Researcher: The target is a toxin from Maricaulis.

Target sequence: MTLRVRLTPRGVADIKAIARYTTQTWGHSQCQSYLRSLDDRFRWLAEHPASGRPRDDVAESSRSFRHNAHIVFYRTRDDGIDVLAVVHSAMDIDGI

Starting nanobody, numbered sequentially along the chain: QVQLVESGGGLVQPGGSLRLSCAASGRTVDYYDSNWVRQPPGKGLEWVSGISEEDGSTTYADSVEGRFTIIRDNDKKMVYLQMTSLKTEDTAVYYCAKGALLFGIFLEAYEGQGTQVTVSS

Folding the sequences together gives this model.
Amino acid sequence: MTLRVRLTPRGVADIKAIARYTTQTWGHSQCQSYLRSLDDRFRWLAEHPASGRPRDDVAESSRSFRHNAHIVFYRTRDDGIDVLAVVHSAMDIDGI
Amino acid sequence: QVQLVESGGGLVQPGGSLRLSCAASGRTVDYYDSNWVRQPPGKGLEWVSGISEEDGSTTYADSVEGRFTIIRDNDKKMVYLQMTSLKTEDTAVYYCAKGALLFGIFLEAYEGQGTQVTVSS
Repeated sequence: MTLRVRLTPRGVADIKAIARYTTQTWGHSQCQSYLRSLDDRFRWLAEHPASGRPRDDVAESSRSFRHNAHIVFYRTRDDGIDVLAVVHSAMDIDGI
Repeated sequence: QVQLVESGGGLVQPGGSLRLSCAASGRTVDYYDSNWVRQPPGKGLEWVSGISEEDGSTTYADSVEGRFTIIRDNDKKMVYLQMTSLKTEDTAVYYCAKGALLFGIFLEAYEGQGTQVTVSS
């Protein structure tokens, strides 16, 4: 069975914002490296979905997992995960 | 939430042309960049081309640049891949995909069932 990572619209918007900030601060090469590390993390979470901290306070059946300076919010599925948001660790989460 | 249906594949001789079509639907379809990926026989998925939802900019893998053109028709909710100067190494199942395309990195959210392209004498 192939495990899938799906990005919600908020997840896409967050990743695009991260890409803009990272490129402006550290340059194009560092942005690509960080995006690859995020992709690797998402695939890892799909294989280990119980690894994140439960966050039903944020969204039903959601979990969070820290990845460097960001927190990945995701929901588990039978065949993978939905990435709900990716927020800076110093920021409060807005509704998902 | 997003459904993608590819069509237009077939058998073509080297040097020939094909146009693949992708019909996209769903409430959130417009939040994602549109891409084509392919899987050659016995090999893994290879990203081919993408078009940004935000500004319409296009990107291509080195192996297809100059030969393939990605086209988006917002009115019809269609994405196309115009392929010309086809080579035998272009033989693959081609998938329409939606996701985030950032600086040549494609993070996939959805893909369709695929359409077969065979380039053979």

Modeller: The structures and binding effects here are model predictions, so experiments might show something different.

Researcher: The binder's I105 rests against the target's L35 and R36. Does I105W favour binding or disfavour it?

Modeller: It strongly disfavours predicted binding, so the starting design stays as the parent sequence. The mutant has no reliable pose. Tryptophan may be too bulky for this spot on the target helix.

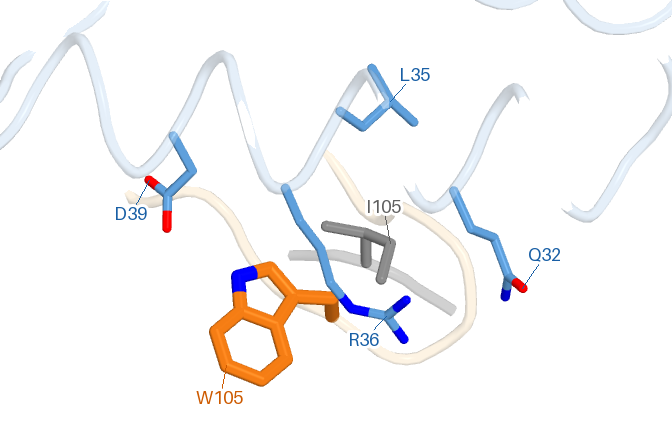
I105W laid onto the earlier pose, with the old side chain gray, the new one orange and target residues Q32, L35, R36 and D39 blue. Each close-up shows one of several predicted models, with close polar atoms joined by dashes; the description keeps to bonds found in a majority of the models.

Researcher: The binder's Y32 hydrogen-bonds to the target's L7 backbone and touches its T8, P9 and V12. True or false: Y32N strengthens binding.

Modeller: False; predicted binding gets much weaker, and the binder's placement becomes uncertain. Asparagine can form hydrogen bonds, but probably lacks the reach and packing surface of the tyrosine ring.

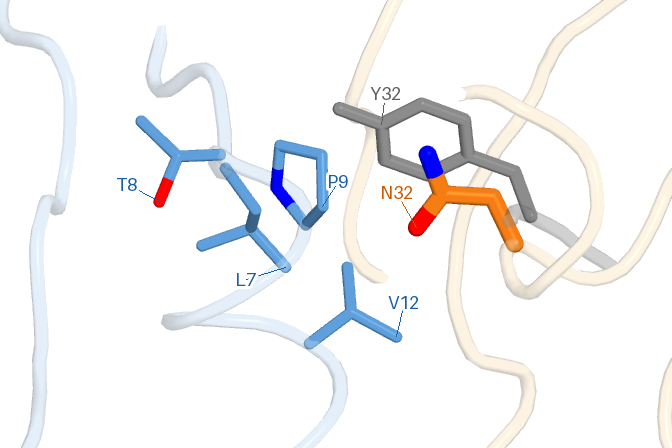
Y32N with target residues L7, T8, P9 and V12.

Researcher: The binder's Y110 lies against the target's R6. Assume Y110N is introduced. Is binding predicted to drop?

Modeller: Yes, steeply, and no dependable pose emerges. An aromatic ring can lie along an arginine and interact with its positive charge, a benefit that asparagine presumably loses.

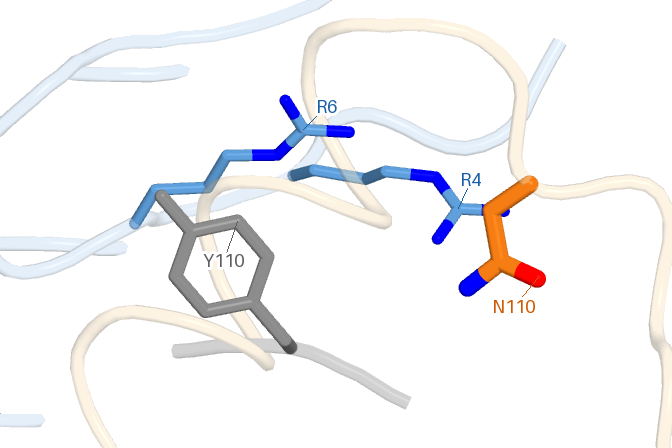
Y110N laid onto the earlier pose, with target residues R4 and R6.

Researcher: The binder's E108 only grazes V5 and L7 on a target strand. Does E108L favour binding or disfavour it?

Modeller: It greatly favours predicted binding, and this mutant becomes the parent sequence. L108 packs against the target's R6, and its backbone hydrogen-bonds to that of L7. Leucine may cover the nonpolar stem of the arginine and help the backbones pair.

Other contacts shift too. The binder's Q39 gains a hydrogen bond to target T2, while its L45 and F103 meet target R4 and L35, respectively. The binder's T28 leaves target P9, and its Y32 loses both the L7 hydrogen bond and the T8 contact.

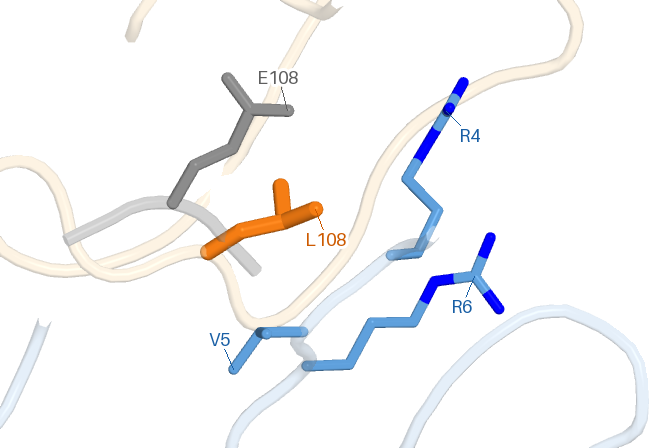
E108L with target residues R4, V5 and R6.

Researcher: The binder's F103 now sits against the target's H28, C31, Q32 and L35, with a backbone hydrogen bond to Q32. True or false: F103T strengthens binding.

Modeller: False; modelled binding is far weaker, with no trustworthy arrangement of the complex. Threonine is probably too short and polar to cover this helical patch.

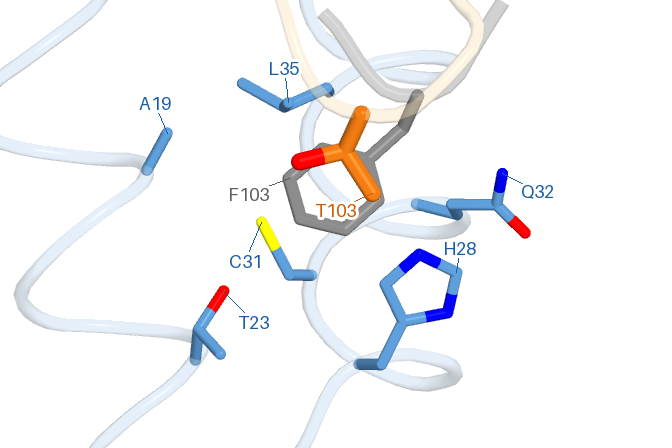
F103T with target residues A19, T23, H28, C31, Q32 and L35.

Researcher: In the parent sequence, I105 touches the target's L35, R36 and D39. Suppose it is changed by I105S. Is binding predicted to drop?

Modeller: Yes, sharply. The binder cannot be placed with confidence. Small, polar serine would give up most of the nonpolar surface that isoleucine lays against the helix, which may explain the loss.

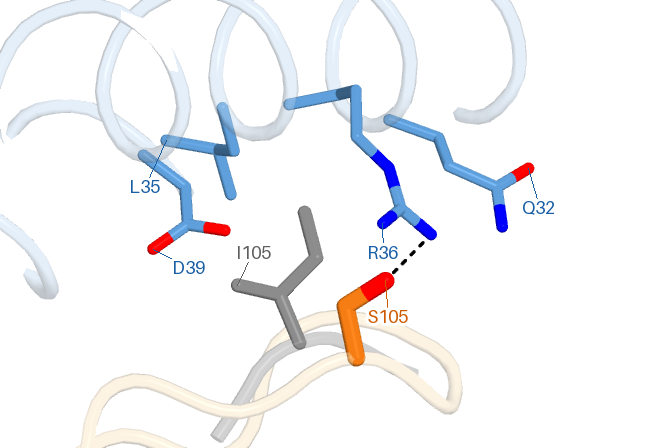
I105S with target residues Q32, L35, R36 and D39.

Researcher: The binder's L108 contacts target R6 and pairs with the backbone of target L7. Does L108V favour binding or disfavour it?

Modeller: It heavily disfavours it in the prediction. V108 keeps the backbone hydrogen bond but packs against target L3 instead of R6. The binder's E111 shifts its packing from target R4 to L3, and its Q39 and L45 lose their contacts with target T2 and R4. Valine is shorter and branches closer to the backbone, so it may seat this strand less well.

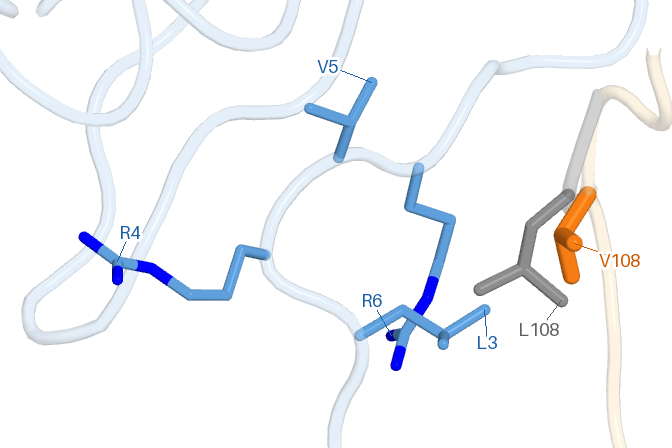
L108V with target residues L3, R4, V5 and R6.

Researcher: The binder's A109 makes only light contact with the target's R6, L7 and V12. With A109T, is binding predicted to drop?

Modeller: Yes, by a wide margin, and the pose is left unresolved. One possibility is that threonine puts a hydroxyl near the nonpolar L7 and V12 without a hydrogen-bond partner.

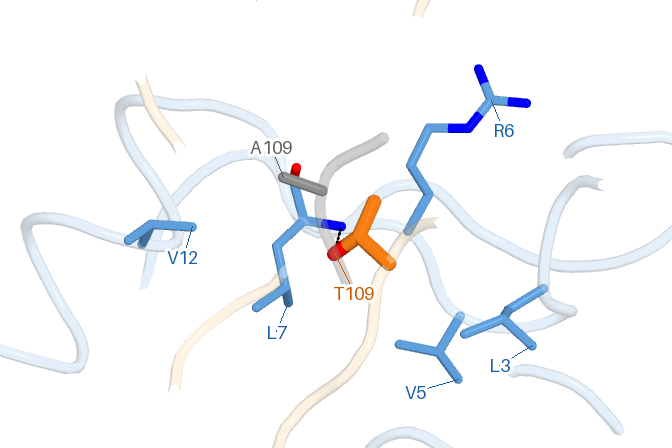
A109T with target residues L3, V5, R6, L7 and V12.

Researcher: Take the same alanine, brushing the target's R6, L7 and V12. True or false: A109V strengthens binding.

Modeller: True, predicted binding improves, and A109V joins E108L in the parent sequence. V109 still only brushes those residues, so its own contacts don't explain the gain. Elsewhere, the binder's Q39 and Y95 gain hydrogen bonds to target R4, its F103 reaches target A19, and its Y32 loses target V12. A little more nonpolar bulk may adjust how the binder sits.

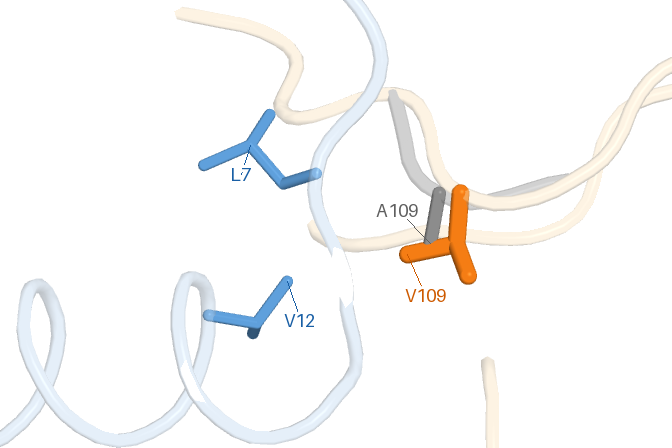
A109V with target residues L7 and V12.

Researcher: The binder's T28 has no lasting contact with the target at this point. Does T28G favour binding or disfavour it?

Modeller: Neither, it seems from the prediction, so the parent sequence keeps threonine. Glycine makes no consistent contact either, which suggests that this side chain contributes little in the current pose.

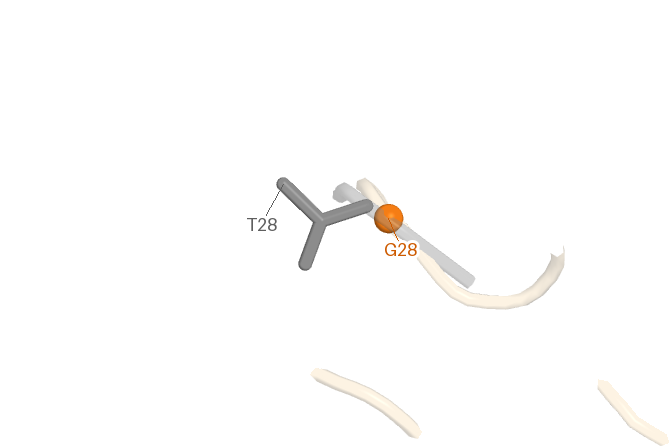
T28G, with no target residue close enough to be drawn.

Researcher: The binder's V109 skims the target's R6, L7 and V12. True or false: V109L strengthens binding.

Modeller: False; binding is expected to be much weaker, and there is no credible pose to inspect. Light contact need not mean spare room, and the longer leucine may crowd the target.

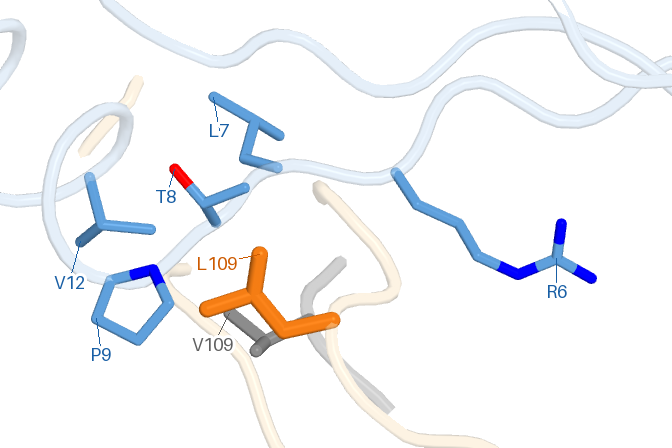
V109L laid onto the earlier pose, with target residues R6, L7, T8, P9 and V12.

Researcher: The binder's F103 covers the target's A19, H28, C31, Q32 and L35. Assume F103L is introduced. Is binding predicted to drop?

Modeller: No, it's predicted to stay about level, and the parent sequence keeps F103. Leucine touches all of those residues except A19 and has a backbone hydrogen bond to Q32. A sizeable hydrophobic side chain seems to be enough here, even without a ring.

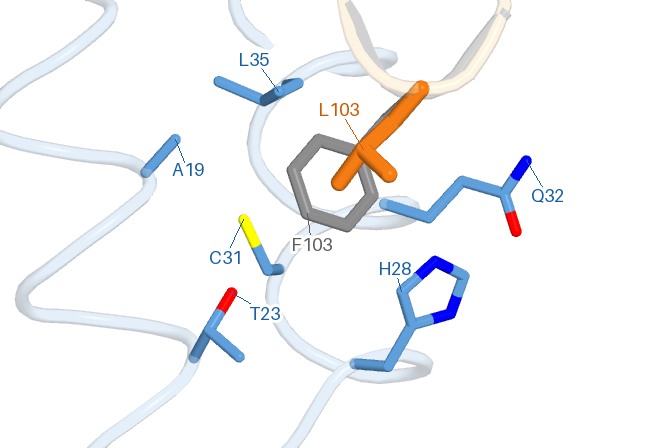
F103L with target residues A19, T23, H28, C31, Q32 and L35.

Researcher: The binder's I105 lies along the target's L35, R36 and D39. Does I105R favour binding or disfavour it?

Modeller: It strongly disfavours computed binding, leaving no convincing pose. Arginine could in principle pair with D39, but it also brings positive charge close to R36 and probably fits L35 less well than isoleucine does.

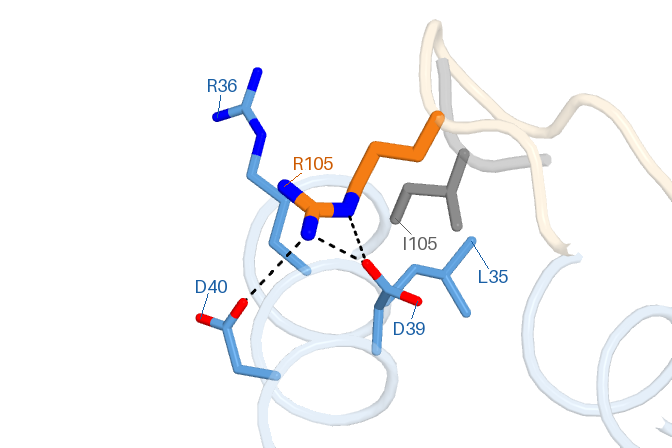
I105R with target residues L35, R36, D39 and D40.

Researcher: The binder's L102 nestles against the target's I15, K16 and L35. True or false: L102W strengthens binding.

Modeller: False; predicted binding weakens greatly. W102 touches target K16 and A19 but loses I15 and L35. The large ring apparently cannot settle where leucine bridges those two hydrophobic residues.

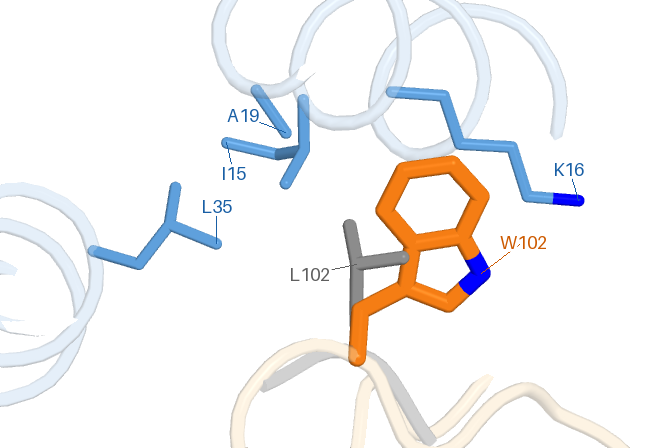
L102W with target residues I15, K16, A19 and L35.

Researcher: The binder's L107 meets the target's L7, V12 and I15. Given the substitution L107I, is binding predicted to drop?

Modeller: Yes, severely, and the pose is too uncertain to assign new contacts. The two side chains are alike in size and hydrophobicity, so the likely cause is shape: isoleucine branches nearer the backbone.

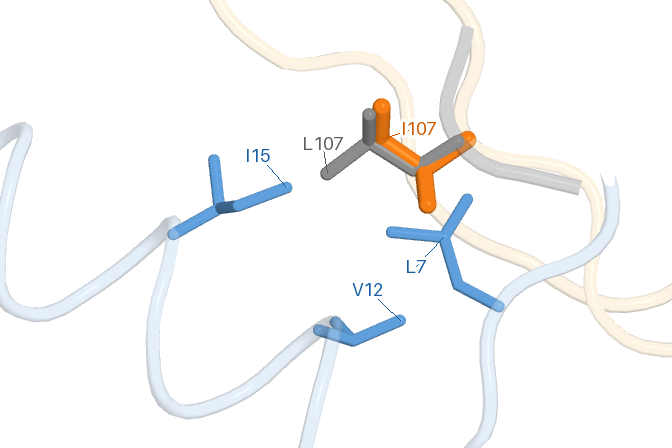
L107I laid onto the earlier pose, with target residues L7, V12 and I15.

Researcher: Return to the binder's F103, against the target's A19, H28, C31, Q32 and L35. Does F103N favour binding or disfavour it?

Modeller: It disfavours predicted binding. N103 hydrogen-bonds to target H28 and still touches L35, but loses the other packing. The polar bond probably makes up for only part of the lost hydrophobic coverage.

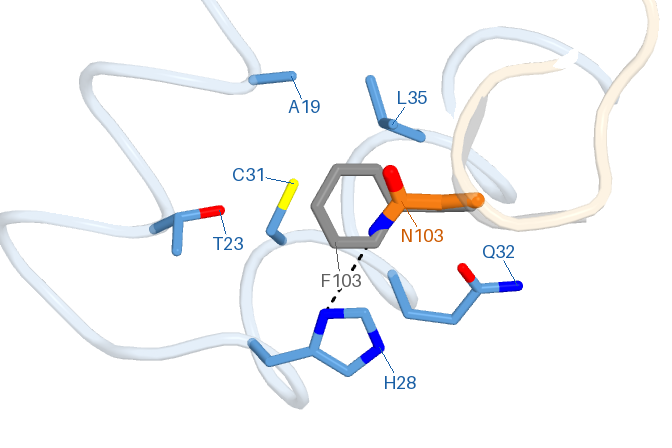
F103N with target residues A19, T23, H28, C31, Q32 and L35.

Researcher: The parent sequence still has I105 on the target's L35, R36 and D39. True or false: I105E strengthens binding.

Modeller: False; modelled binding is far weaker. The binder takes a different pose, with E105 just glancing off the target's T23 and H28. At the original site, glutamate might be repelled by D39 and be a poor neighbour for L35, despite the nearby R36.

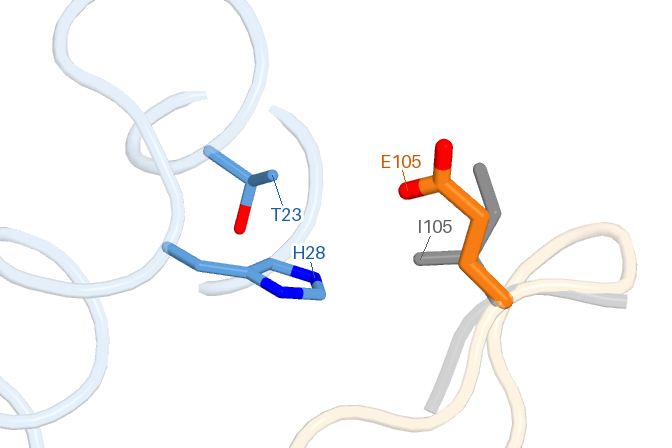
I105E with the old binder laid onto the new pose, beside target residues T23 and H28.

Researcher: Assume F103M replaces the binder's ring on target A19, H28, C31, Q32 and L35. Is binding predicted to drop?

Modeller: No, it's predicted to hold roughly steady, and the substitution is not carried forward. M103 keeps those contacts apart from A19, and the binder's Y32 regains target V12. Like leucine, methionine seems to supply enough nonpolar surface.

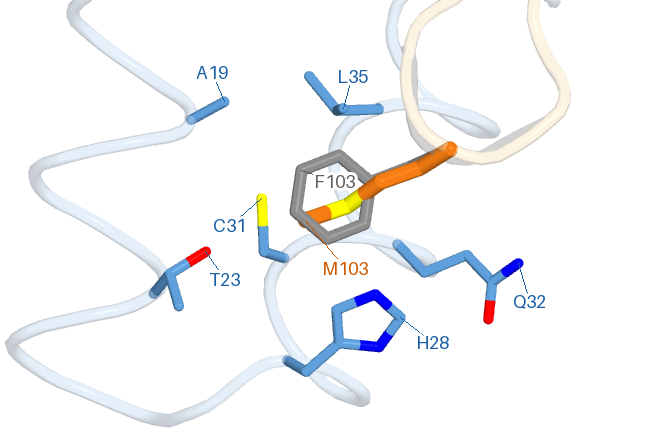
F103M with target residues A19, T23, H28, C31, Q32 and L35.

Researcher: Which design ranks highest overall?

Modeller: The E108L/A109V mutant. It is predicted to bind far better than the starting design, and its interface is modelled with confidence.

Final sequence: QVQLVESGGGLVQPGGSLRLSCAASGRTVDYYDSNWVRQPPGKGLEWVSGISEEDGSTTYADSVEGRFTIIRDNDKKMVYLQMTSLKTEDTAVYYCAKGALLFGIFLLVYEGQGTQVTVSS

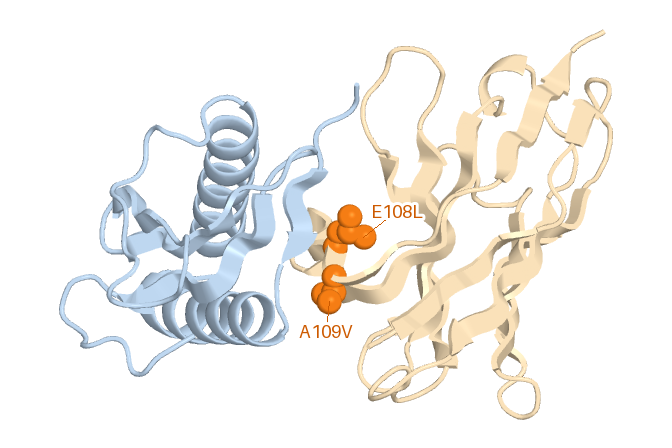
The whole final complex, with the target pale blue, the binder pale orange and the E108L/A109V side chains as orange spheres.

Researcher: What does this target want from a binder?

Modeller: The predictions favour closely fitted hydrophobic side chains against the target's helices. That means leucine at binder position 102 for target I15 and L35, isoleucine at 105 for target L35, R36 and D39, and leucine at 107 for target L7, V12 and I15. Binder position 103 is more tolerant, with phenylalanine, leucine and methionine serving about equally.

Along the target's strand, they favour leucine at binder position 108, packed against target R6 and paired with the L7 backbone, and valine at 109. Polar contacts complete this side: the binder's Q39 hydrogen-bonds to target T2 and R4, its Y95 does so to R4, and its E111 forms salt bridges with R4 and R6. The binder's Y32 and Y110 are worth keeping, since asparagine at either position is very costly in the starting design.

The predictions argue against tryptophan at binder positions 102 and 105, small polar residues at 103 and 105, either charge at 105, and glutamate at 108. Even near matches need care, because L107I, L108V and V109L all sharply reduce predicted binding, as does threonine at 109.